Scientist: The target is a eukaryotic ACB domain-containing protein: MSLAENFEAAAAEVKTFTTKPTNEDLLALYGLYKQAKEGDNTTGKPWAVQVEASAKWNAWDSNKGITKEAAMEKYIALVADLKKKYM

The starting binder is a nanobody, numbered sequentially along its chain: QVQLQESGGGLVQAGGSLRLSCAASGNISSIKATGWYRQAPGKERELVASITSRGITNYADSVKGRFTISRDNAKNTVYLQMNSLKPEDTAVYYCAASEAPWALIPGGLSIDIDYWGQGTQVTVSS

Computed backbone of the complex, before any changes:
């Protein structure tokens, strides 16, 4: 299977976790997912009082500079690790 | 792909009631949790209520005892019955759905929402 196919399979597998992942783990997955799908974050930083928007923005922005393919690989690896916690 | 269509919003006096509907169409068998978010002017979206495919419900503290979420599986529709409405309930209400059964839980992030409706306005006058 291609890298992109393995990446989408990993994303689907997160939905099958039997317990809710922590917000920290969800943000890590989100940041890599956004980098993998959209590349570097070019959006403006939200106001600090927008707590969830800021957390999501920071999670995506922290991956700035890695390729979409590298983000897919990191995402797949992260999902494999998180399965040990949530399955 | 799943489409969510809200209805039932409108203008109501404080103390009144409204019932919102969220009809789902498309690949609806993939949906494991459905719920309602709301966004008041100048605020972030907040989870109001959710119901899982197994019937487990959750409510934000601000609406407990006043709002009831329910599901009609034959119509693929989720309802939000809103009673004892207050001006603070004024917001755009969005239907949201996830393929993850663990999604749409109070205190969680909205990252795991796969589908959003376009929103329906609820305005509660004093």
């Amino acid at each position: 299977m291609s890298l992109a196919e393995n990446f989408e399979a990993a994303a689907a597998e997160v939905k099958t976790f039997t317990t809710k992942p922590t917000n920290e783990d969800l943000l890590a997955l989100y940041g890599l997912y956004k980098q993998a799908k959209e590349g570097d974050n070019t959006t403006g930083k939200p106001w600090a009082v927008q707590v969830e928007a800021s957390a999501k923005w920071n999670a995506w922005d922290s991956n700035k500079g890695i390729t979409k393919e590298a983000a897919m690989e990191k995402y797949i690896a992260l999902v494999a690790d998180l399965k040990k916690k949530y399955m | 792909q799943v489409q969510l269509q809200e209805s039932g919003g409108g203008l109501v006096q404080a103390g009144g009631s409204l019932r919102l509907s969220c009809a789902a169409s498309g690949n609806i068998s993939s949906i494991k949790a459905t719920g309602w978010y709301r966004q008041a002017p100048g605020k972030e979206r907040e989870l109001v209520a959710s119901i899982t495919s197994r019937g487990i419900t959750n409510y934000a503290d601000s609406v407990k005892g006043r709002f009831t979420i329910s599901r009609d599986n034959a119509k693929n529709t989720v309802y939000l019955q809103m009673n004892s409405l207050k001006p603070e309930d004024t917001a755009v209400y969005y239907c949201a759905a996830s393929e993850a059964p663990w999604a749409l839980i109070p205190g969680g992030l909205s990252i795991d929402i796969d589908y959003w409706g376009q929103g329906t306005q609820v305005t509660v006058s004093s």

Where do they meet?

Colleague: Mostly along the binder's CDR3. Its W102 lies against target V14, F17, P21 and L26, while its L109 and I111 cover a helical patch around target L27. Binder D114 forms a salt bridge with target K15, and framework E44 hydrogen-bonds to the target backbone from V51 to A53. All structures and outcomes here are computed predictions, with no binding measured.

Scientist: Does L109->K + I111->V in CDR3 weaken the interaction?

Colleague: Yes, it is predicted to weaken sharply. Binder L109 rests on target N23, L27 and E52, and I111 on target L26, L27, Y30 and K56. The variant has no reliable placement. Adding charge and trimming a side chain could each spoil this largely hydrophobic patch.

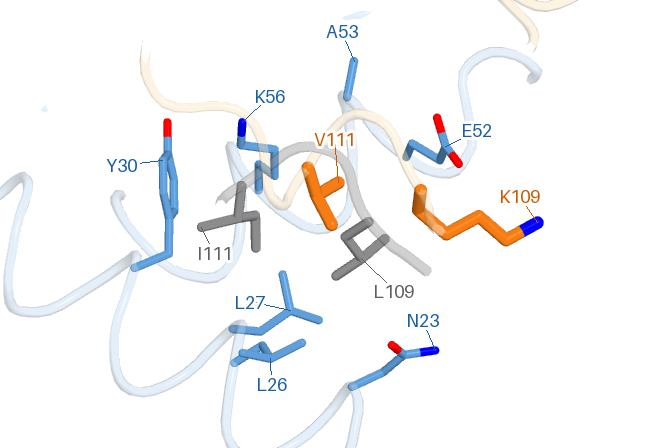
L109->K + I111->V near target L26, L27, Y30 and E52, with old side chains gray, new ones orange and target residues blue. Each close-up shows one of several predicted models, with close polar atoms joined by dashes; only those that persist from model to model count as bonds in the text.

Scientist: Judge the G108->L variant: does binding drop?

Colleague: No, predicted binding climbs, making this the running best. Glycine only grazes target K20 and N23, whereas leucine reaches target L26, plausibly burying more nonpolar surface. Binder D112 also gains a salt bridge to target K15, though E99 and W102 give up some contacts.

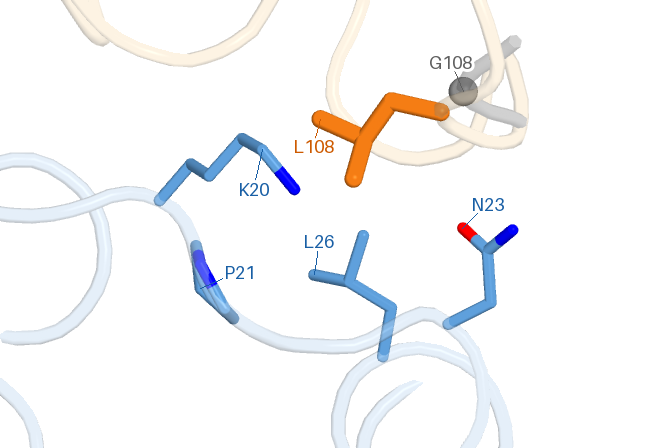
G108->L beside target K20, P21, N23 and L26.

Scientist: Is L109->G something I'd regret ordering?

Colleague: Probably; predicted binding gets much worse. Glycine removes the side chain covering target N23, L27 and E52, and no convincing complex emerges. Lost packing and a floppier loop are both plausible causes.

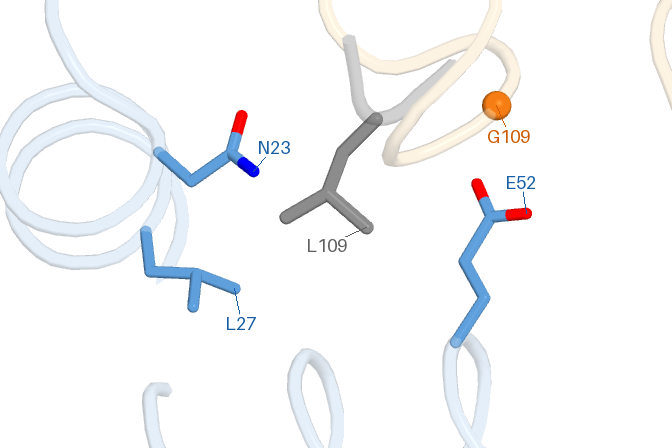
L109->G beside target N23, L27 and E52.

Scientist: Does A100->L + S110->D weaken the interaction?

Colleague: Yes, greatly, according to the model, which cannot settle on a pose. Binder A100 sits against target K15, and S110 hydrogen-bonds to target E52. Leucine may crowd the former, and aspartate may repel the latter.

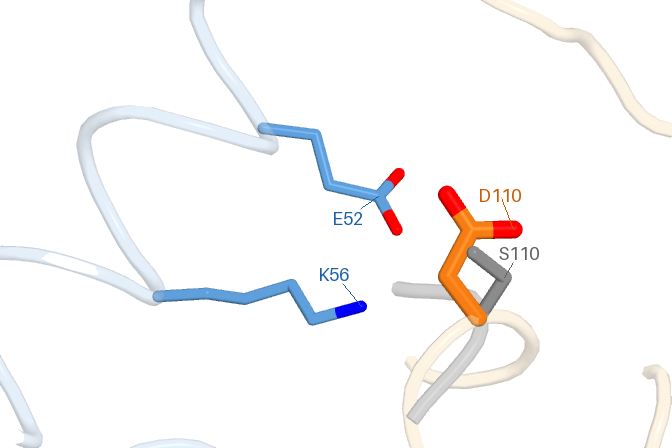
S110->D overlaid on the earlier design's pose, with target E52 and K56.

Scientist: Judge L109->I + S110->R: does binding drop?

Colleague: No, it holds steady in the prediction, so the running best stays. Isoleucine keeps leucine's contacts and adds target K56. Arginine retains the backbone hydrogen bond to target E52 and adds one to K56, but loses serine's side-chain bond and brings positive charge near that lysine. Gains and losses may cancel.

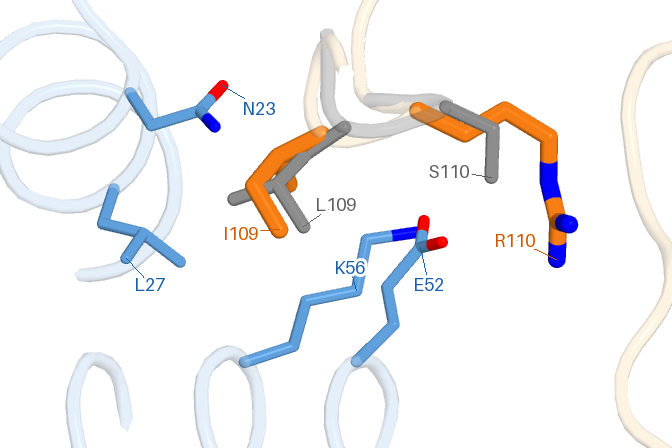
L109->I + S110->R with target N23, L27, E52 and K56.

Scientist: Would I regret ordering I105->S + L108->G?

Colleague: Not really; expected binding is about unchanged, and we keep the running best. Serine still touches target K20, as isoleucine does. Glycine gives up target L26, and binder L109 loses its backbone bond to target N23. Serine might compensate for undoing the earlier gain, but the contacts don't show how.

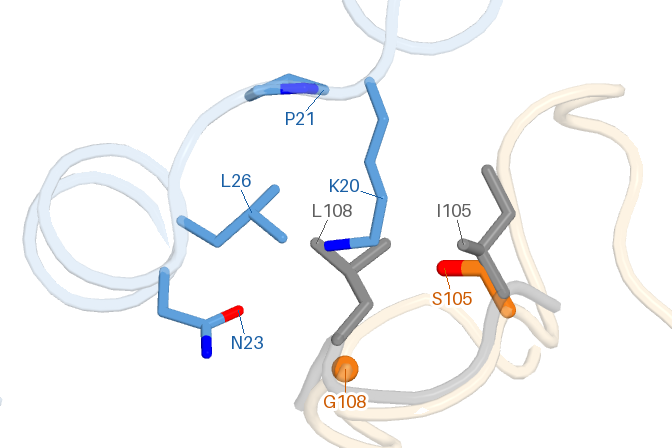
I105->S + L108->G near target K20, N23 and L26.

Scientist: Does I111->K weaken the interaction?

Colleague: Yes, the predicted loss is large. Isoleucine nestles among target L26, L27, Y30 and K56, while the lysine variant has no dependable pose. Burying a charge in that greasy patch, beside a target lysine, is probably costly.

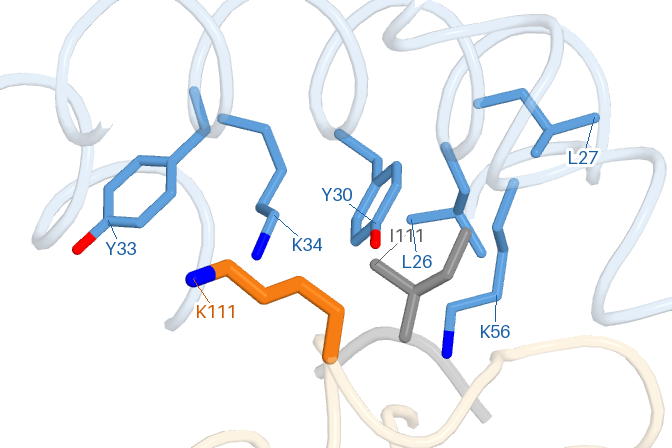
I111->K overlaid on the earlier design's pose, with target L26, L27, Y30 and K56.

Scientist: Judge L108->G + I113->Y: does binding drop?

Colleague: Yes, computed binding drops steeply. Glycine again lets go of target L26, and neither residue at binder position 113 touches the target consistently. The contact losses match the other variant carrying L108->G, so they don't explain the difference. Tyrosine might disturb the loop's own shape.

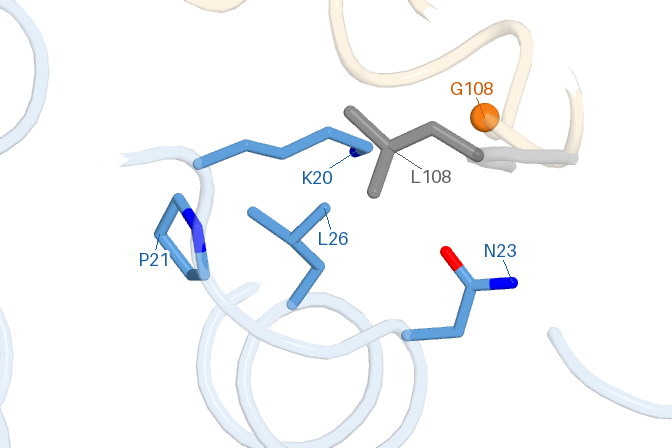
L108->G beside target K20, P21, N23 and L26.

Scientist: Is G107->L an order I'd regret?

Colleague: Probably; binding is predicted to be far worse. Binder G107 hydrogen-bonds through its backbone to target N23, and with leucine the complex becomes uncertain. The loop may need glycine's small size or unusual backbone angles here.

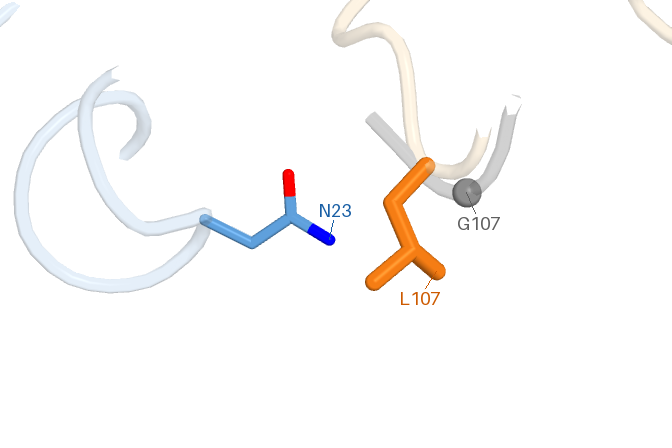
G107->L overlaid on the earlier design's pose, beside target N23.

Scientist: Does P101->L, also in CDR3, weaken the interaction?

Colleague: No, the modelled interaction is essentially unaffected, and the mutation isn't kept. Proline and leucine both merely brush target K15, suggesting this position contributes little directly.

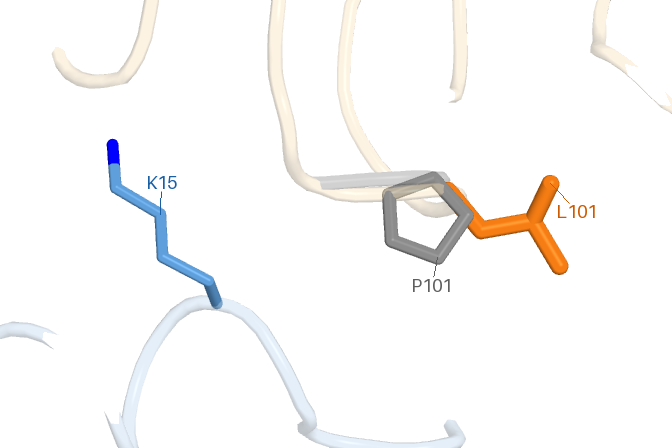
P101->L beside target K15.

Scientist: Judge I105->W + L109->N: does binding drop?

Colleague: Yes, it is expected to fall a long way. The original residues lean on target K20 and the patch around L27, respectively; the variant has no trustworthy pose. A polar residue at 109 fits the earlier losses there, though tryptophan's bulk could also contribute.

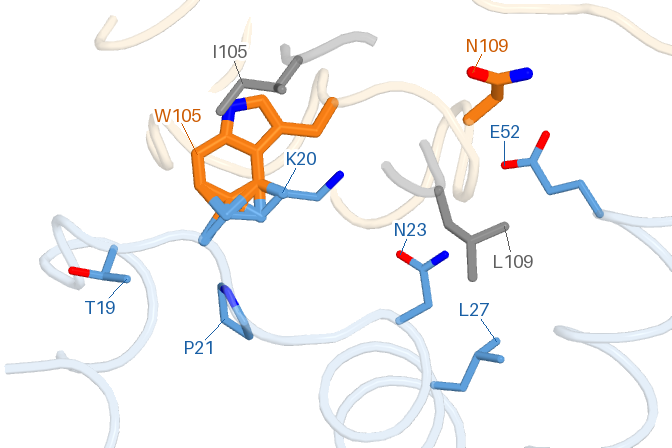
I105->W + L109->N near target K20, N23, L27 and E52.

Scientist: Would I regret L109->T + S110->D?

Colleague: Probably; predicted binding gets much worse. Threonine loses leucine's hold on target N23 and L27. Aspartate forms a salt bridge with target K56, but loses serine's bonds to target E52 and sits near its negative charge. Binder G107 also releases target N23. The new salt bridge apparently cannot offset all that.

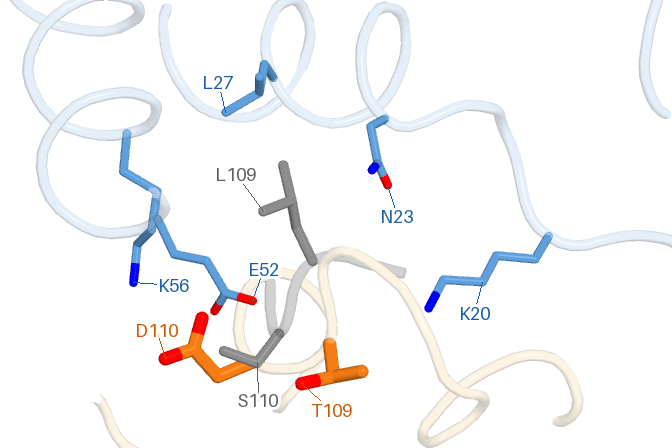
L109->T + S110->D with target N23, L27, E52 and K56.

Scientist: Does A100->V + L108->F weaken the interaction?

Colleague: Yes, severely in the model, with no clear docking position. Both mutations enlarge side chains already touching the target, at K15 and L26 respectively, so either could cause crowding.

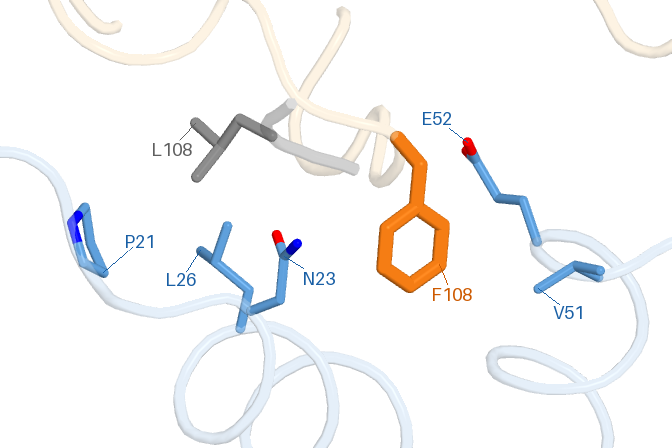
L108->F overlaid on the earlier design's pose, near target P21, N23 and L26.

Scientist: Judge A100->V alone: does binding drop?

Colleague: Yes, predicted binding plunges, again without a reliable pose. Alanine's spot against target K15 seems too tight for a branched side chain. This mutation suffices to account for the previous loss, leaving phenylalanine at 108 unresolved.

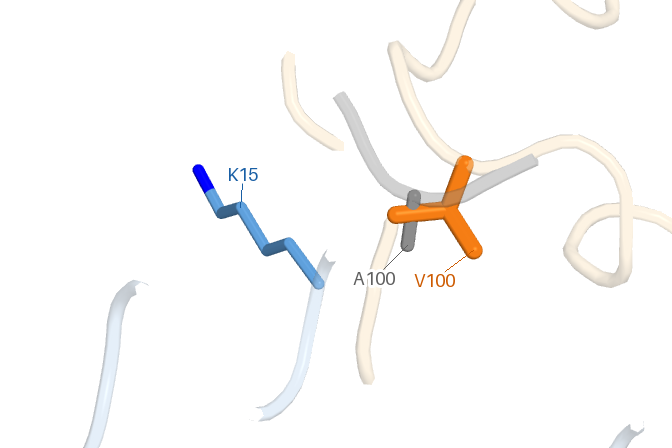
A100->V beside target K15.

Scientist: Would I regret R54->G + I105->L?

Colleague: No, the pair improves predicted binding and becomes the running best. Binder position 54, in CDR2, makes no lasting target contact either way. Leucine rests on target K20 as isoleucine does, but binder P106 and L108 now engage that lysine too, while W102 leaves it. The loop may sit better, though neither mutation can be credited alone.

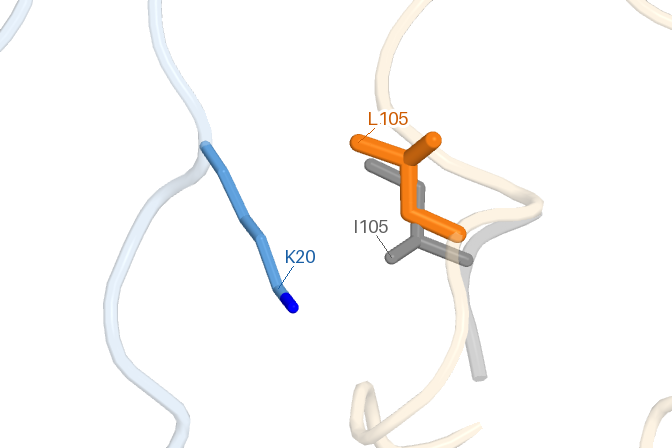
I105->L beside target K20.

Scientist: Does L105->F + D112->F weaken the interaction?

Colleague: No, it is predicted to tighten greatly, and both mutations are kept. Binder F105 stays on target K20. Where aspartate only skims target V14, F112 packs against V14, K15, L26 and L29. Binder E99 gains a salt bridge to target K15, and W102 regains its bond to the backbone of target F17. Filling a hydrophobic hollow with F112 is the likeliest explanation, but that mutation isn't isolated.

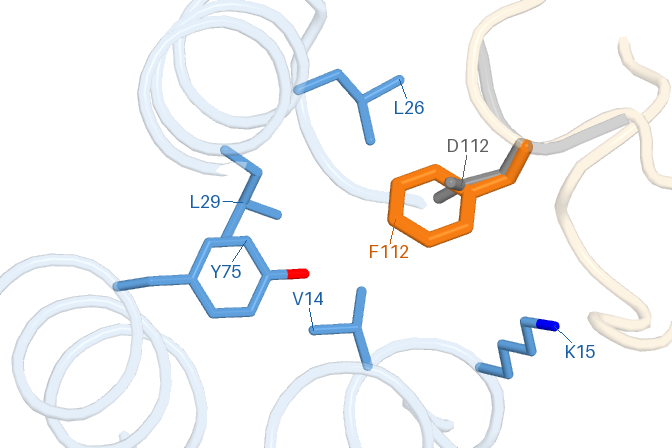
D112->F among target V14, K15, L26, L29 and Y75.

Scientist: Which design comes out best overall?

Colleague: That one, carrying R54->G + I105->F + G108->L + D112->F. It has a confidently modelled interface and is predicted to bind far better than the start.

Its sequence is: QVQLQESGGGLVQAGGSLRLSCAASGNISSIKATGWYRQAPGKERELVASITSGGITNYADSVKGRFTISRDNAKNTVYLQMNSLKPEDTAVYYCAASEAPWALFPGLLSIFIDYWGQGTQVTVSS

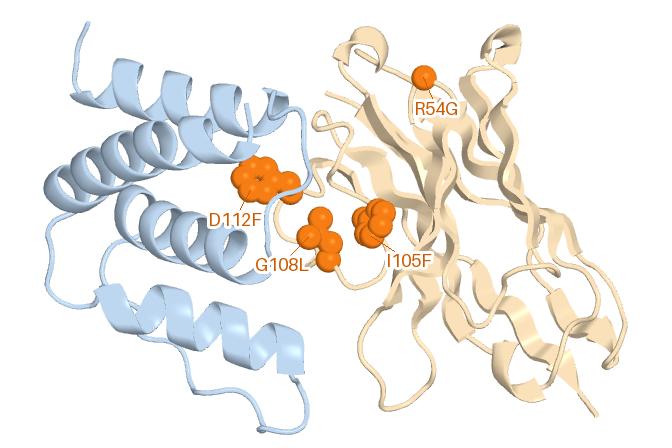
The final complex, with the target pale blue, the binder pale orange and side chains differing from the start as orange spheres.

Scientist: So what does this target want from a binder?

Colleague: The predictions favor hydrophobic cover for target V14, L26, L27, L29 and Y30, supplied by binder W102, L108, I111, F112 and a leucine or isoleucine at 109. Around that core, binder E99 and D114 pair with target K15, S110 bonds to target E52, and E44 holds the nearby target backbone. Binder positions 101 and 105 appear more tolerant.

They also favor keeping binder A100 and G107 small, and avoiding lysine at 111 or glycine at 109. Polar residues at 109, aspartate at 110 and tyrosine at 113 look risky too, although each appears only alongside another mutation.